Substitutions in an antibody Fv designed against a YgiT-type zinc finger protein

The target was a YgiT-type zinc finger protein from Enterococcus.

Target sequence: MKCNVCKTKMKDATTEIEVLVKGRKVKALNVPAYNCPNCDEIRMDELIEKLVQTYAKGSKEATFDFAEVKPRGVGITLGKK

Starting heavy (HC) and light (LC) variable domains, each numbered sequentially: VH: QVQLVQSGAEVKKPGSSVKVSCKASGGTLKKKFISWVRQAPGQGLEWMGWILAKIGKTNYAQKFQGRVIITADESSNTAYMELNSLKSEDTAVYYCAKLPHFALFPHLTLPSQQDSIWGQGTMVTVSS VL: DIVLTQTPLSLPVSLGDQASISCRSSQSFLDDYGNTNIHWYLQKPGQSPKLLIYKVLWRASGVPDRFSGSGSGTDFTLKISRVEAEDLGVYFCSQTDEGLPVTFGAGTKLELK

A model of the two together, with the target as the first chain:
């Protein structure tokens, strides 16, 4: 994964993400990402961005930990506790 | 909680140069894009260029190309803007700022991406 | 360069009025992620600009919900549902599209009648 601005190889990281869901903000913690060693550029795999959106839409909480969400059957289940 | 504190007001003669400083506190400039924006009295905002302090990469507005030099000193956590060959039209308040930058889908944002941080401004008056 | 045209340039109001400010871009634009990077600032006299709205519709931290942004394509709007005294000043739209110079609208002065 290369930085769009610096063209440098990006490093594995985790980050916080805010998601707007029907006018409310939901925060996702510990989301897998890539950061640039030279600037504040962050990139994510498209699948991870889609999962964050899906988890946020299903969350009743203002904040959830992406690393602790468990799949359930064919659906996606956000942490109940 | 990064703050940008700029050097004091300056009065300059036409044909001279000015160098304005912008010191960050409460965080580092290291990985940030720092822009310089000016505002002539009673006028709008005009972007001059930015620097990425970590690697010294710059991007200048075409209007200022050849007259502006933007630099950064990572060890002092300070960015600088130098404007050469001053004219009376260069009389303005000069701001340093971290402007919004976004690299995610429209309904996602990073907390750090939503920040916009402006220095207090530096009045530069060019008069004969 | 993207030119941003604001209307009106002066907007006289009474406190409690709804206010609406237009920003029109010379071309439509989307970044690689599908964002339209139109932002709104308020500048009060003697102060630096303060970010109100980013990416058309997102309120910045600490901005009251009486401020809202909308728009698409080339037409964007900032609305204030009930003007308060602290809202008076000059409003600027701005764009930060990748690979283009940052540009600002000329400003809209929100002032008492």
């Amino acid at each position: 994964m290369k930085c769009n601005v610096c063209k440098t190889k990006m490093k594995d990281a985790t980050t916080e993400i805010e998601v707007l869901v029907k006018g409310r903000k939901v925060k996702a913690l510990n989301v897998p990402a890539y950061n640039c060693p030279n600037c504040d550029e962050i990139r994510m795999d498209e699948l991870i961005e889609k999962l964050v959106q899906t988890y946020a839409k299903g969350s009743k909480e203002a904040t959830f930990d992406f690393a602790e969400v468990k799949p359930r059957g064919v659906g996606i289940t956000l942490g109940k506790k | 909680q990064v703050q940008l504190v700029q050097s004091g007001a300056e009065v300059k003669k036409p044909g001279s140069s000015v160098k304005v400083s912008c010191k960050a506190s409460g965080g580092t400039l290291k990985k940030k894009f720092i822009s310089w924006v000016r505002q002539a009295p009673g006028q709008g905002l005009e972007w001059m260029g930015w620097i990425l302090a970590k690697i010294g990469k710059t991007n200048y507005a075409q209007k200022f190309q050849g007259r502006v030099i933007i630099t950064a000193d990572e060890s002092s956590n300070t960015a600088y803007m130098e404007l050469n060959s001053l004219k009376s039209e260069d009389t303005a308040v000069y701001y340093c700022a971290k402007l919004p930058h976004f690299a995610l889908f429209p309904h996602l944002t990073l907390p750090s991406q939503q920040d916009s941080i402006w220095g207090q401004g530096t009045m530069v008056t060019v008069s004969s | 360069d993207i030119v941003l045209t604001q209307t009106p340039l002066s907007l006289p109001v009474s406190l409690g009025d709804q206010a609406s400010i237009s920003c029109r871009s010379s071309q439509s634009f989307l970044d690689d992620y599908g964002n339209t990077n139109i932002h709104w600032y308020l500048q009060k006299p003697g102060q630096s600009p303060k970010l109100l709205i980013y990416k058309v519709l997102w309120r910045a931290s600490g901005v009251p919900d009486r401020f809202s942004g909308s728009g698409s394509g080339t037409d964007f709007t900032l609305k204030i549902s009930r003007v308060e005294a602290e809202d008076l000043g000059v409003y600027f739209c701005s764009q930060t599209d990748e690979g283009l110079p940052v540009t600002f609208g000329a400003g809209t002065k929100l002032e008492l009648k």

All structures and binding effects were model predictions, and experiments might show otherwise.

1. HC isoleucine 55 was changed to leucine and HC leucine 108 to valine. The former had touched target Asn38, and the latter, in CDR-H3, target Ile17, Val19, Glu49 and Gln53. Carrying these substitutions, the binder was predicted to bind much like the baseline, which was retained. HC Leu55 added target Cys6 while HC Val108 lost target Gln53, so these similar hydrophobic side chains appeared tolerable together.

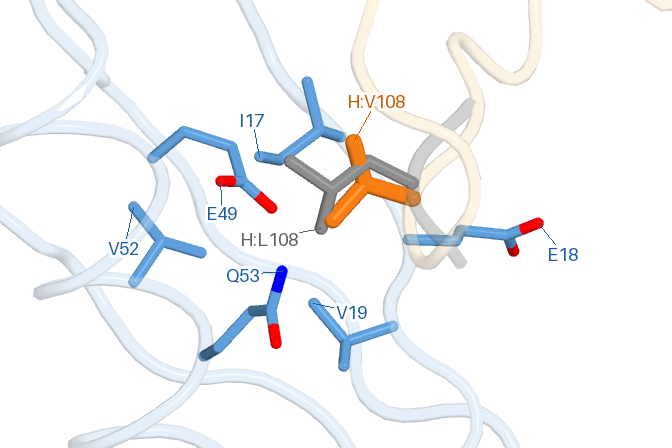
HC leucine 108 to valine beside target Ile17, Val19 and Glu49, with the old side chain gray, the new orange and the target blue. In every panel, a dashed line is a polar contact in that particular model; the description keeps to bonds found in a majority of the models.

2. HC histidine 101, which grazed target Glu41, became arginine, and HC leucine 108, against target Ile17 and Val19, became threonine. Following these substitutions, the binder was predicted to bind more tightly and became the baseline. HC Arg101 formed a salt bridge with target Glu41, which may have outweighed the packing that HC Thr108 gave up.

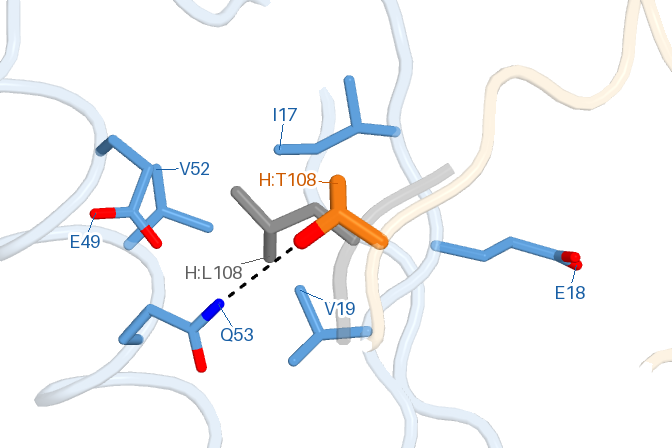
HC leucine 108 to threonine near target Ile17, Val19 and Gln53.

3. HC alanine 103, barely reaching target Glu41 and Ile42, became threonine, and HC glutamine 114, without a stable contact, became arginine. For this mutant, binding was expected to be stronger, and both were kept. HC Thr103 packed against target Glu41 and hydrogen-bonded to the Ile42 backbone. HC Arg114 paired with target Glu18, and HC Arg101 took over target Asp40 from HC Lys32. Better matching of the acidic surface probably helped.

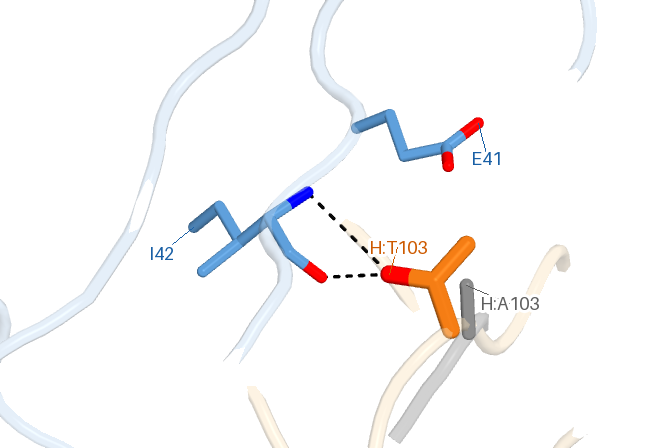
HC alanine 103 to threonine beside target Glu41 and Ile42.

4. HC leucine 104, against target Ile42, Arg43 and Met44, and HC leucine 110, against target Ile17 and Ile42, each became valine. Carrying both, the binder was predicted to be weaker than the baseline, which stood. Both valines lost their packing, apparently being too short, and backbone hydrogen bonds to the target strand shifted by one binder residue.

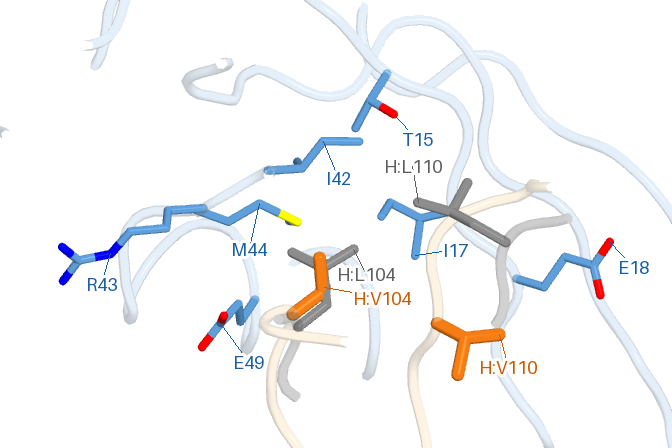
HC leucines 104 and 110 to valine near target Ile17, Ile42 and Met44.

5. HC phenylalanine 105 became glycine, histidine 107 aspartate, threonine 108 leucine and leucine 110 tyrosine. Respectively, they had packed against the target helix (Glu49, Val52, Gln53), bonded backbone to backbone with target Leu20, grazed target Ile17 to Val19, and contacted target Ile17 and Ile42. Following these substitutions, predicted binding was tighter, giving a new baseline. HC Leu108 regained target Ile17, Val19 and Glu49, HC Asp107 kept the backbone bond, and HC Tyr110 retained target Ile42. Restored packing may have offset the helix contacts that HC Gly105 lacked, although no substitution was isolated.

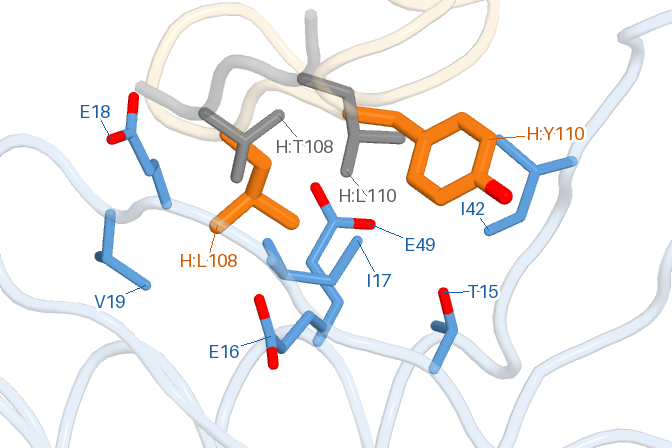
HC threonine 108 to leucine and leucine 110 to tyrosine near target Ile17, Val19 and Ile42.

6. HC lysine 31, which contacted target Cys36 and Asn38 to Asp40, became asparagine, and LC aspartate 32, without a steady partner, became glutamate. For this mutant, expected binding was on par with the baseline, which remained. HC Asn31 lost target Cys36 and Asn38, while LC Glu32 hydrogen-bonded to target Asn4, perhaps in compensation.

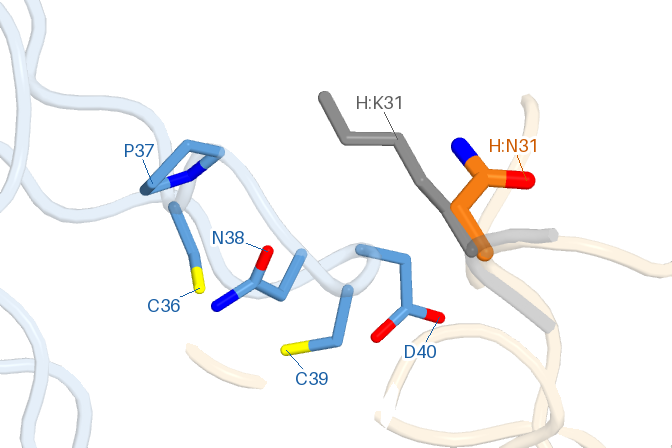
HC lysine 31 to asparagine beside target Cys36 to Asp40.

7. HC arginine 101, paired with target Asp40 and Glu41, became lysine, and HC arginine 114, paired with target Glu18, became glycine. Carrying these, the binder was predicted to bind more weakly and was discarded. HC Lys101 held only target Glu41 and HC Gly114 had no steady partner, suggesting that the lost salt bridges mattered.

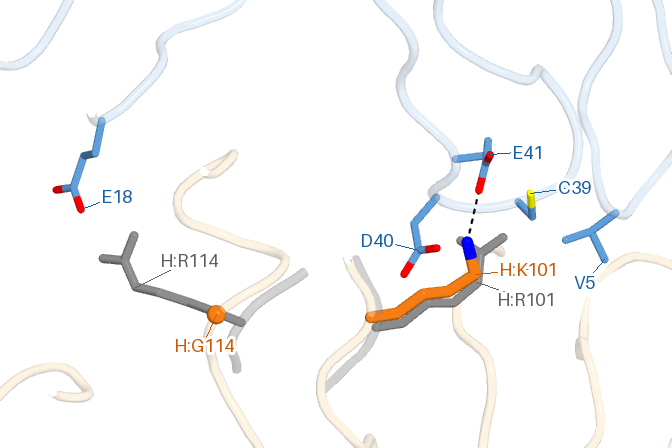
HC arginine 101 to lysine and arginine 114 to glycine near target Glu18, Asp40 and Glu41.

8. HC tryptophan 50, brushing target Val5, became glutamine, and HC threonine 103, against target Glu41 and Ile42, became lysine. Following this, predicted binding was far weaker, and neither was kept. HC Lys103 gained a salt bridge to target Glu41 but lost the Ile42 backbone bond. HC Gln50 made no stable contact, and removing the ring may have unsettled HC Phe33 and Lys57, which also lost contacts.

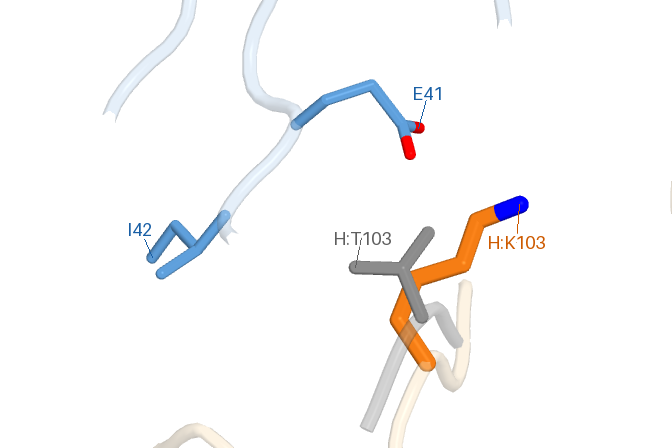
HC threonine 103 to lysine beside target Glu41 and Ile42.

9. HC leucine 108, against target Ile17, Val19 and Glu49, became tyrosine, and HC threonine 109, backbone-bonded to target Glu18, became tryptophan. For this mutant, weaker binding was expected, so the baseline stood. HC Tyr108 added hydrogen bonds to target Glu49 and Gln53, and HC Trp109 packed against target Glu18, Leu20 and Lys25. These gains left the decline unexplained.

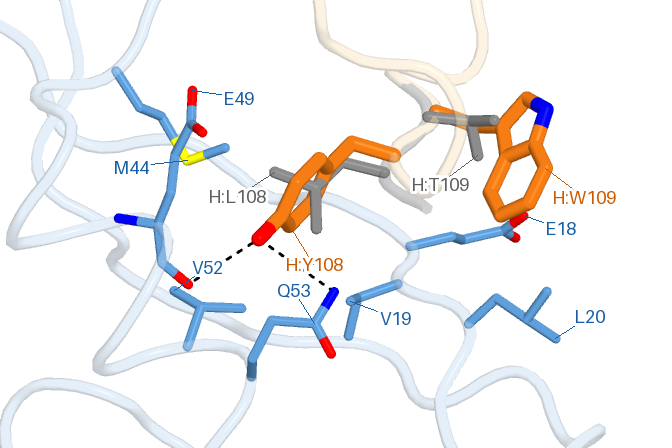
HC leucine 108 to tyrosine and threonine 109 to tryptophan near target Glu18, Leu20 and Gln53.

10. HC arginine 101, bridging target Asp40 and Glu41, became glutamine. LC tyrosine 33, hydrogen-bonded to target Asn4 and Glu41 and resting on Arg43, became histidine. Carrying both, the binder was modelled as much weaker and was dropped. HC Gln101 lost contact and LC His33 only grazed target Asn4, plausibly leaving the acidic loop poorly held.

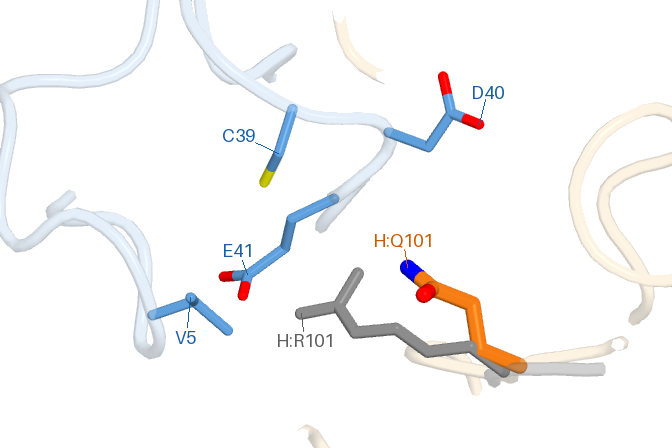
HC arginine 101 to glutamine near target Asp40 and Glu41.

11. HC threonine 103 became valine and LC tyrosine 33 phenylalanine; they had hydrogen-bonded to the target Ile42 backbone and to target Asn4 and Glu41, respectively. Following these substitutions, predicted binding fell sharply, and neither was retained. HC Val103 still packed against target Glu41, but those bonds vanished. Each substitution removed a hydroxyl while roughly preserving shape, implicating one or both hydroxyls.

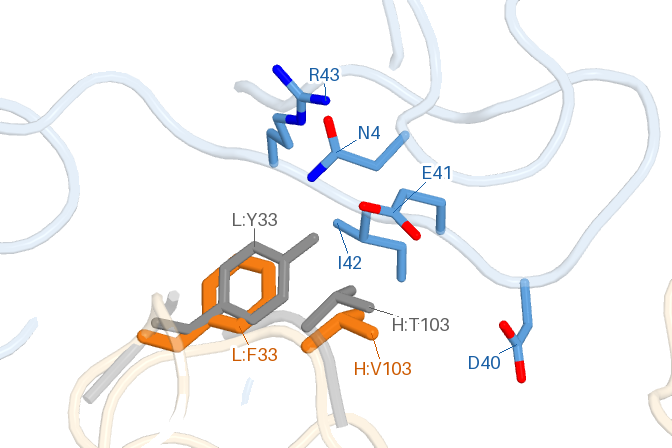
HC threonine 103 to valine and LC tyrosine 33 to phenylalanine near target Asn4, Glu41 and Ile42.

12. HC lysine 57, hydrogen-bonded to the target Val5 backbone, became phenylalanine, and HC arginine 101, at target Asp40 and Glu41, became lysine. For this mutant, expected binding was far below the baseline, which was kept. Both new residues merely brushed target Val5. Phenylalanine could not donate the hydrogen bond, and charge alone seemed insufficient to replace arginine's broad guanidinium group.

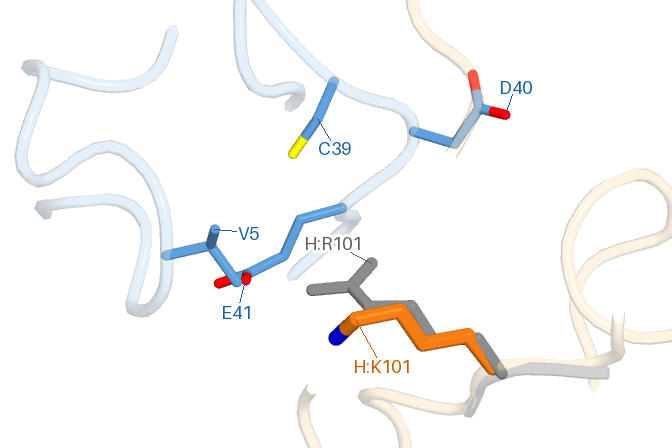
HC arginine 101 to lysine near target Val5, Asp40 and Glu41.

13. HC leucine 108, against target Ile17, Val19 and Glu49, became lysine, and LC leucine 57, skimming target Leu20, became methionine. Carrying these, the binder was predicted to be weaker and was set aside. LC Met57 remained marginal, while HC Lys108 kept the packing and bonded to target Glu49 and Gln53. The contacts offered little explanation, though partly burying a charge may have been costly.

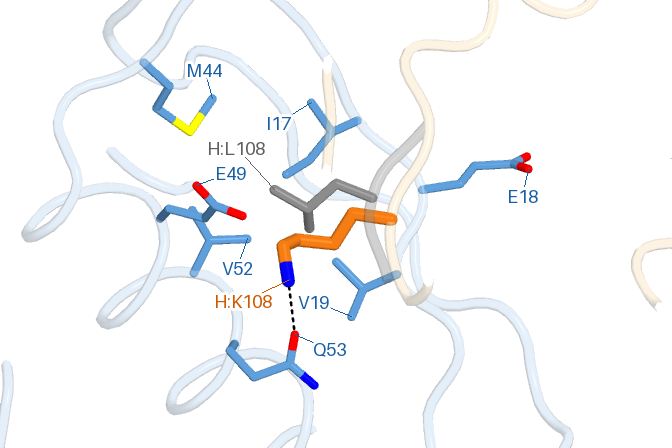
HC leucine 108 to lysine near target Ile17, Val19 and Glu49.

14. HC leucine 52 (touching target Cys39) became phenylalanine, HC leucine 108 (target Ile17, Val19, Glu49) valine, LC tyrosine 33 (target Asn4, Glu41, Arg43) tryptophan, and LC arginine 59 (grazing target Lys25) tyrosine. Following these substitutions, modelled binding was far weaker, and none was kept. HC Phe52, HC Val108 and LC Tyr59 maintained or extended their contacts. LC Trp33 barely reached target Asn4, making it the likeliest, though unisolated, cause.

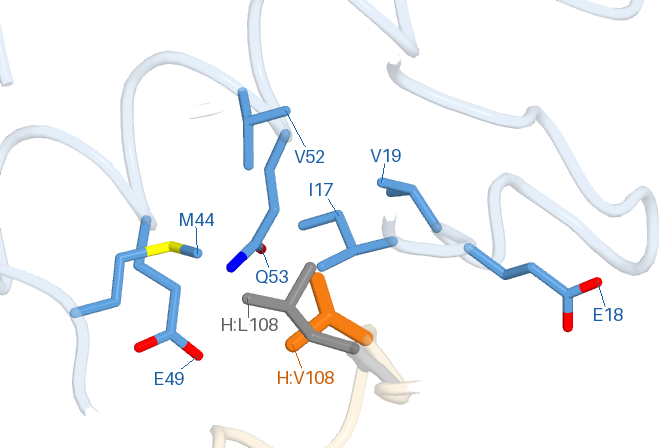
HC leucine 108 to valine near target Ile17, Val19 and Gln53.

15. HC lysine 54 (contacting target Pro37, Asn38) became arginine, isoleucine 55 (target Cys6, Asn38) serine, arginine 101 (target Asp40, Glu41) serine, and tyrosine 110 (target Ile42) glutamine. For this mutant, much weaker binding was expected, and the baseline remained. HC Arg54 preserved its contacts and HC Gln110 added target Ile17, but both serines lost touch, probably lacking the necessary reach or charge.

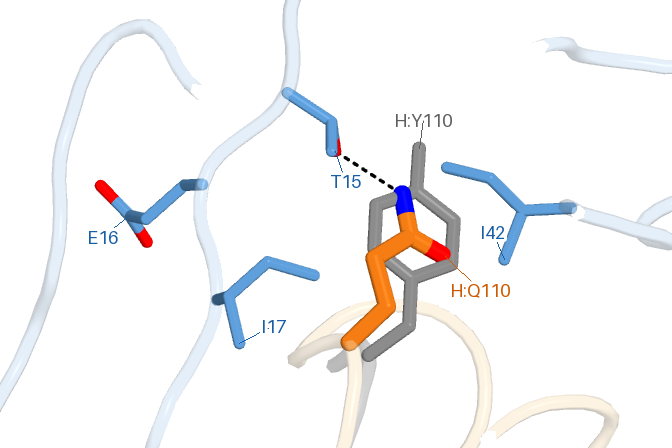
HC tyrosine 110 to glutamine near target Ile17 and Ile42.

16. HC leucine 104, against target Ile42, Arg43 and Met44, became lysine, and LC framework tyrosine 54, grazing target Lys25, became aspartate. Carrying both, the binder was computed to be weaker and was not retained. Neither new residue held a contact, and HC Thr103 also disengaged. Lysine presumably suited this partly hydrophobic patch beside an arginine poorly.

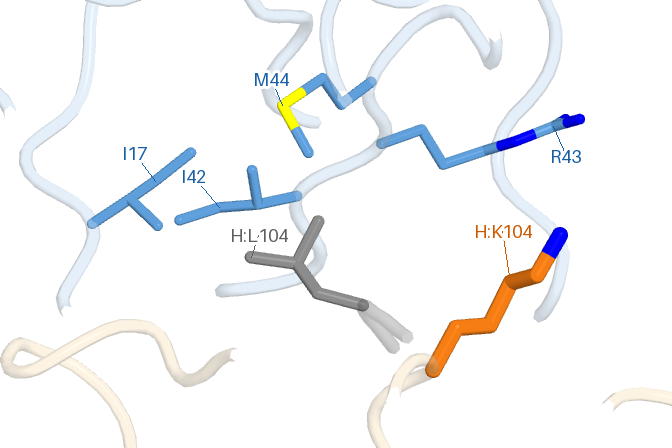
HC leucine 104 to lysine near target Ile42, Arg43 and Met44.

The best design overall was mutant 5, confidently modelled and predicted to bind far better than the start. It differed only in CDR-H3, carrying HC Arg101, Thr103, Gly105, Asp107, Tyr110 and Arg114.

Final sequence: VH: QVQLVQSGAEVKKPGSSVKVSCKASGGTLKKKFISWVRQAPGQGLEWMGWILAKIGKTNYAQKFQGRVIITADESSNTAYMELNSLKSEDTAVYYCAKLPRFTLGPDLTYPSQRDSIWGQGTMVTVSS VL: DIVLTQTPLSLPVSLGDQASISCRSSQSFLDDYGNTNIHWYLQKPGQSPKLLIYKVLWRASGVPDRFSGSGSGTDFTLKISRVEAEDLGVYFCSQTDEGLPVTFGAGTKLELK

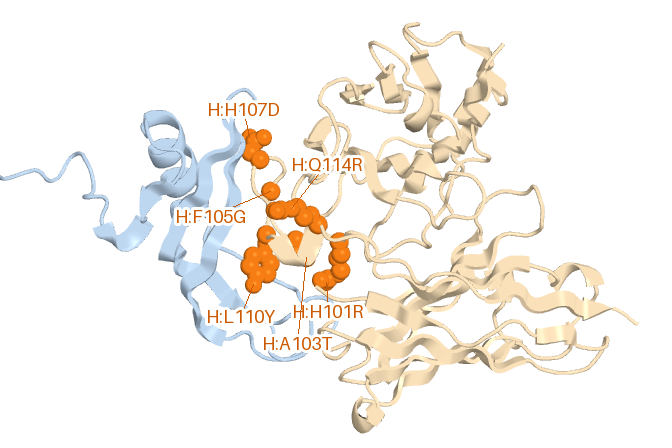
The final complex, with the target pale blue, the binder pale orange and side chains differing from the start as orange spheres.

Although substitutions were never tested singly, the predictions favored arginine at HC 101 for target Asp40 and Glu41, arginine at HC 114 for target Glu18, and hydroxyl-bearing HC Thr103 and LC Tyr33 around target Glu41 and Ile42. They favored leucine at HC 104 against target Ile42 to Met44, and a medium-sized aliphatic residue at HC 108 against target Ile17 and Val19. The preferred designs also kept CDR-H3 backbone pairing with target Glu18 and Leu20, and CDR-H1 and CDR-H2 contacts around target Val5 and Cys36 to Asp40. The predictions argued against replacing the arginines or LC Tyr33, removing the HC 103 hydroxyl, shortening or charging HC 104, and adding charge at HC 108 or aromatic bulk at HC 108 and 109, even where contacts increased.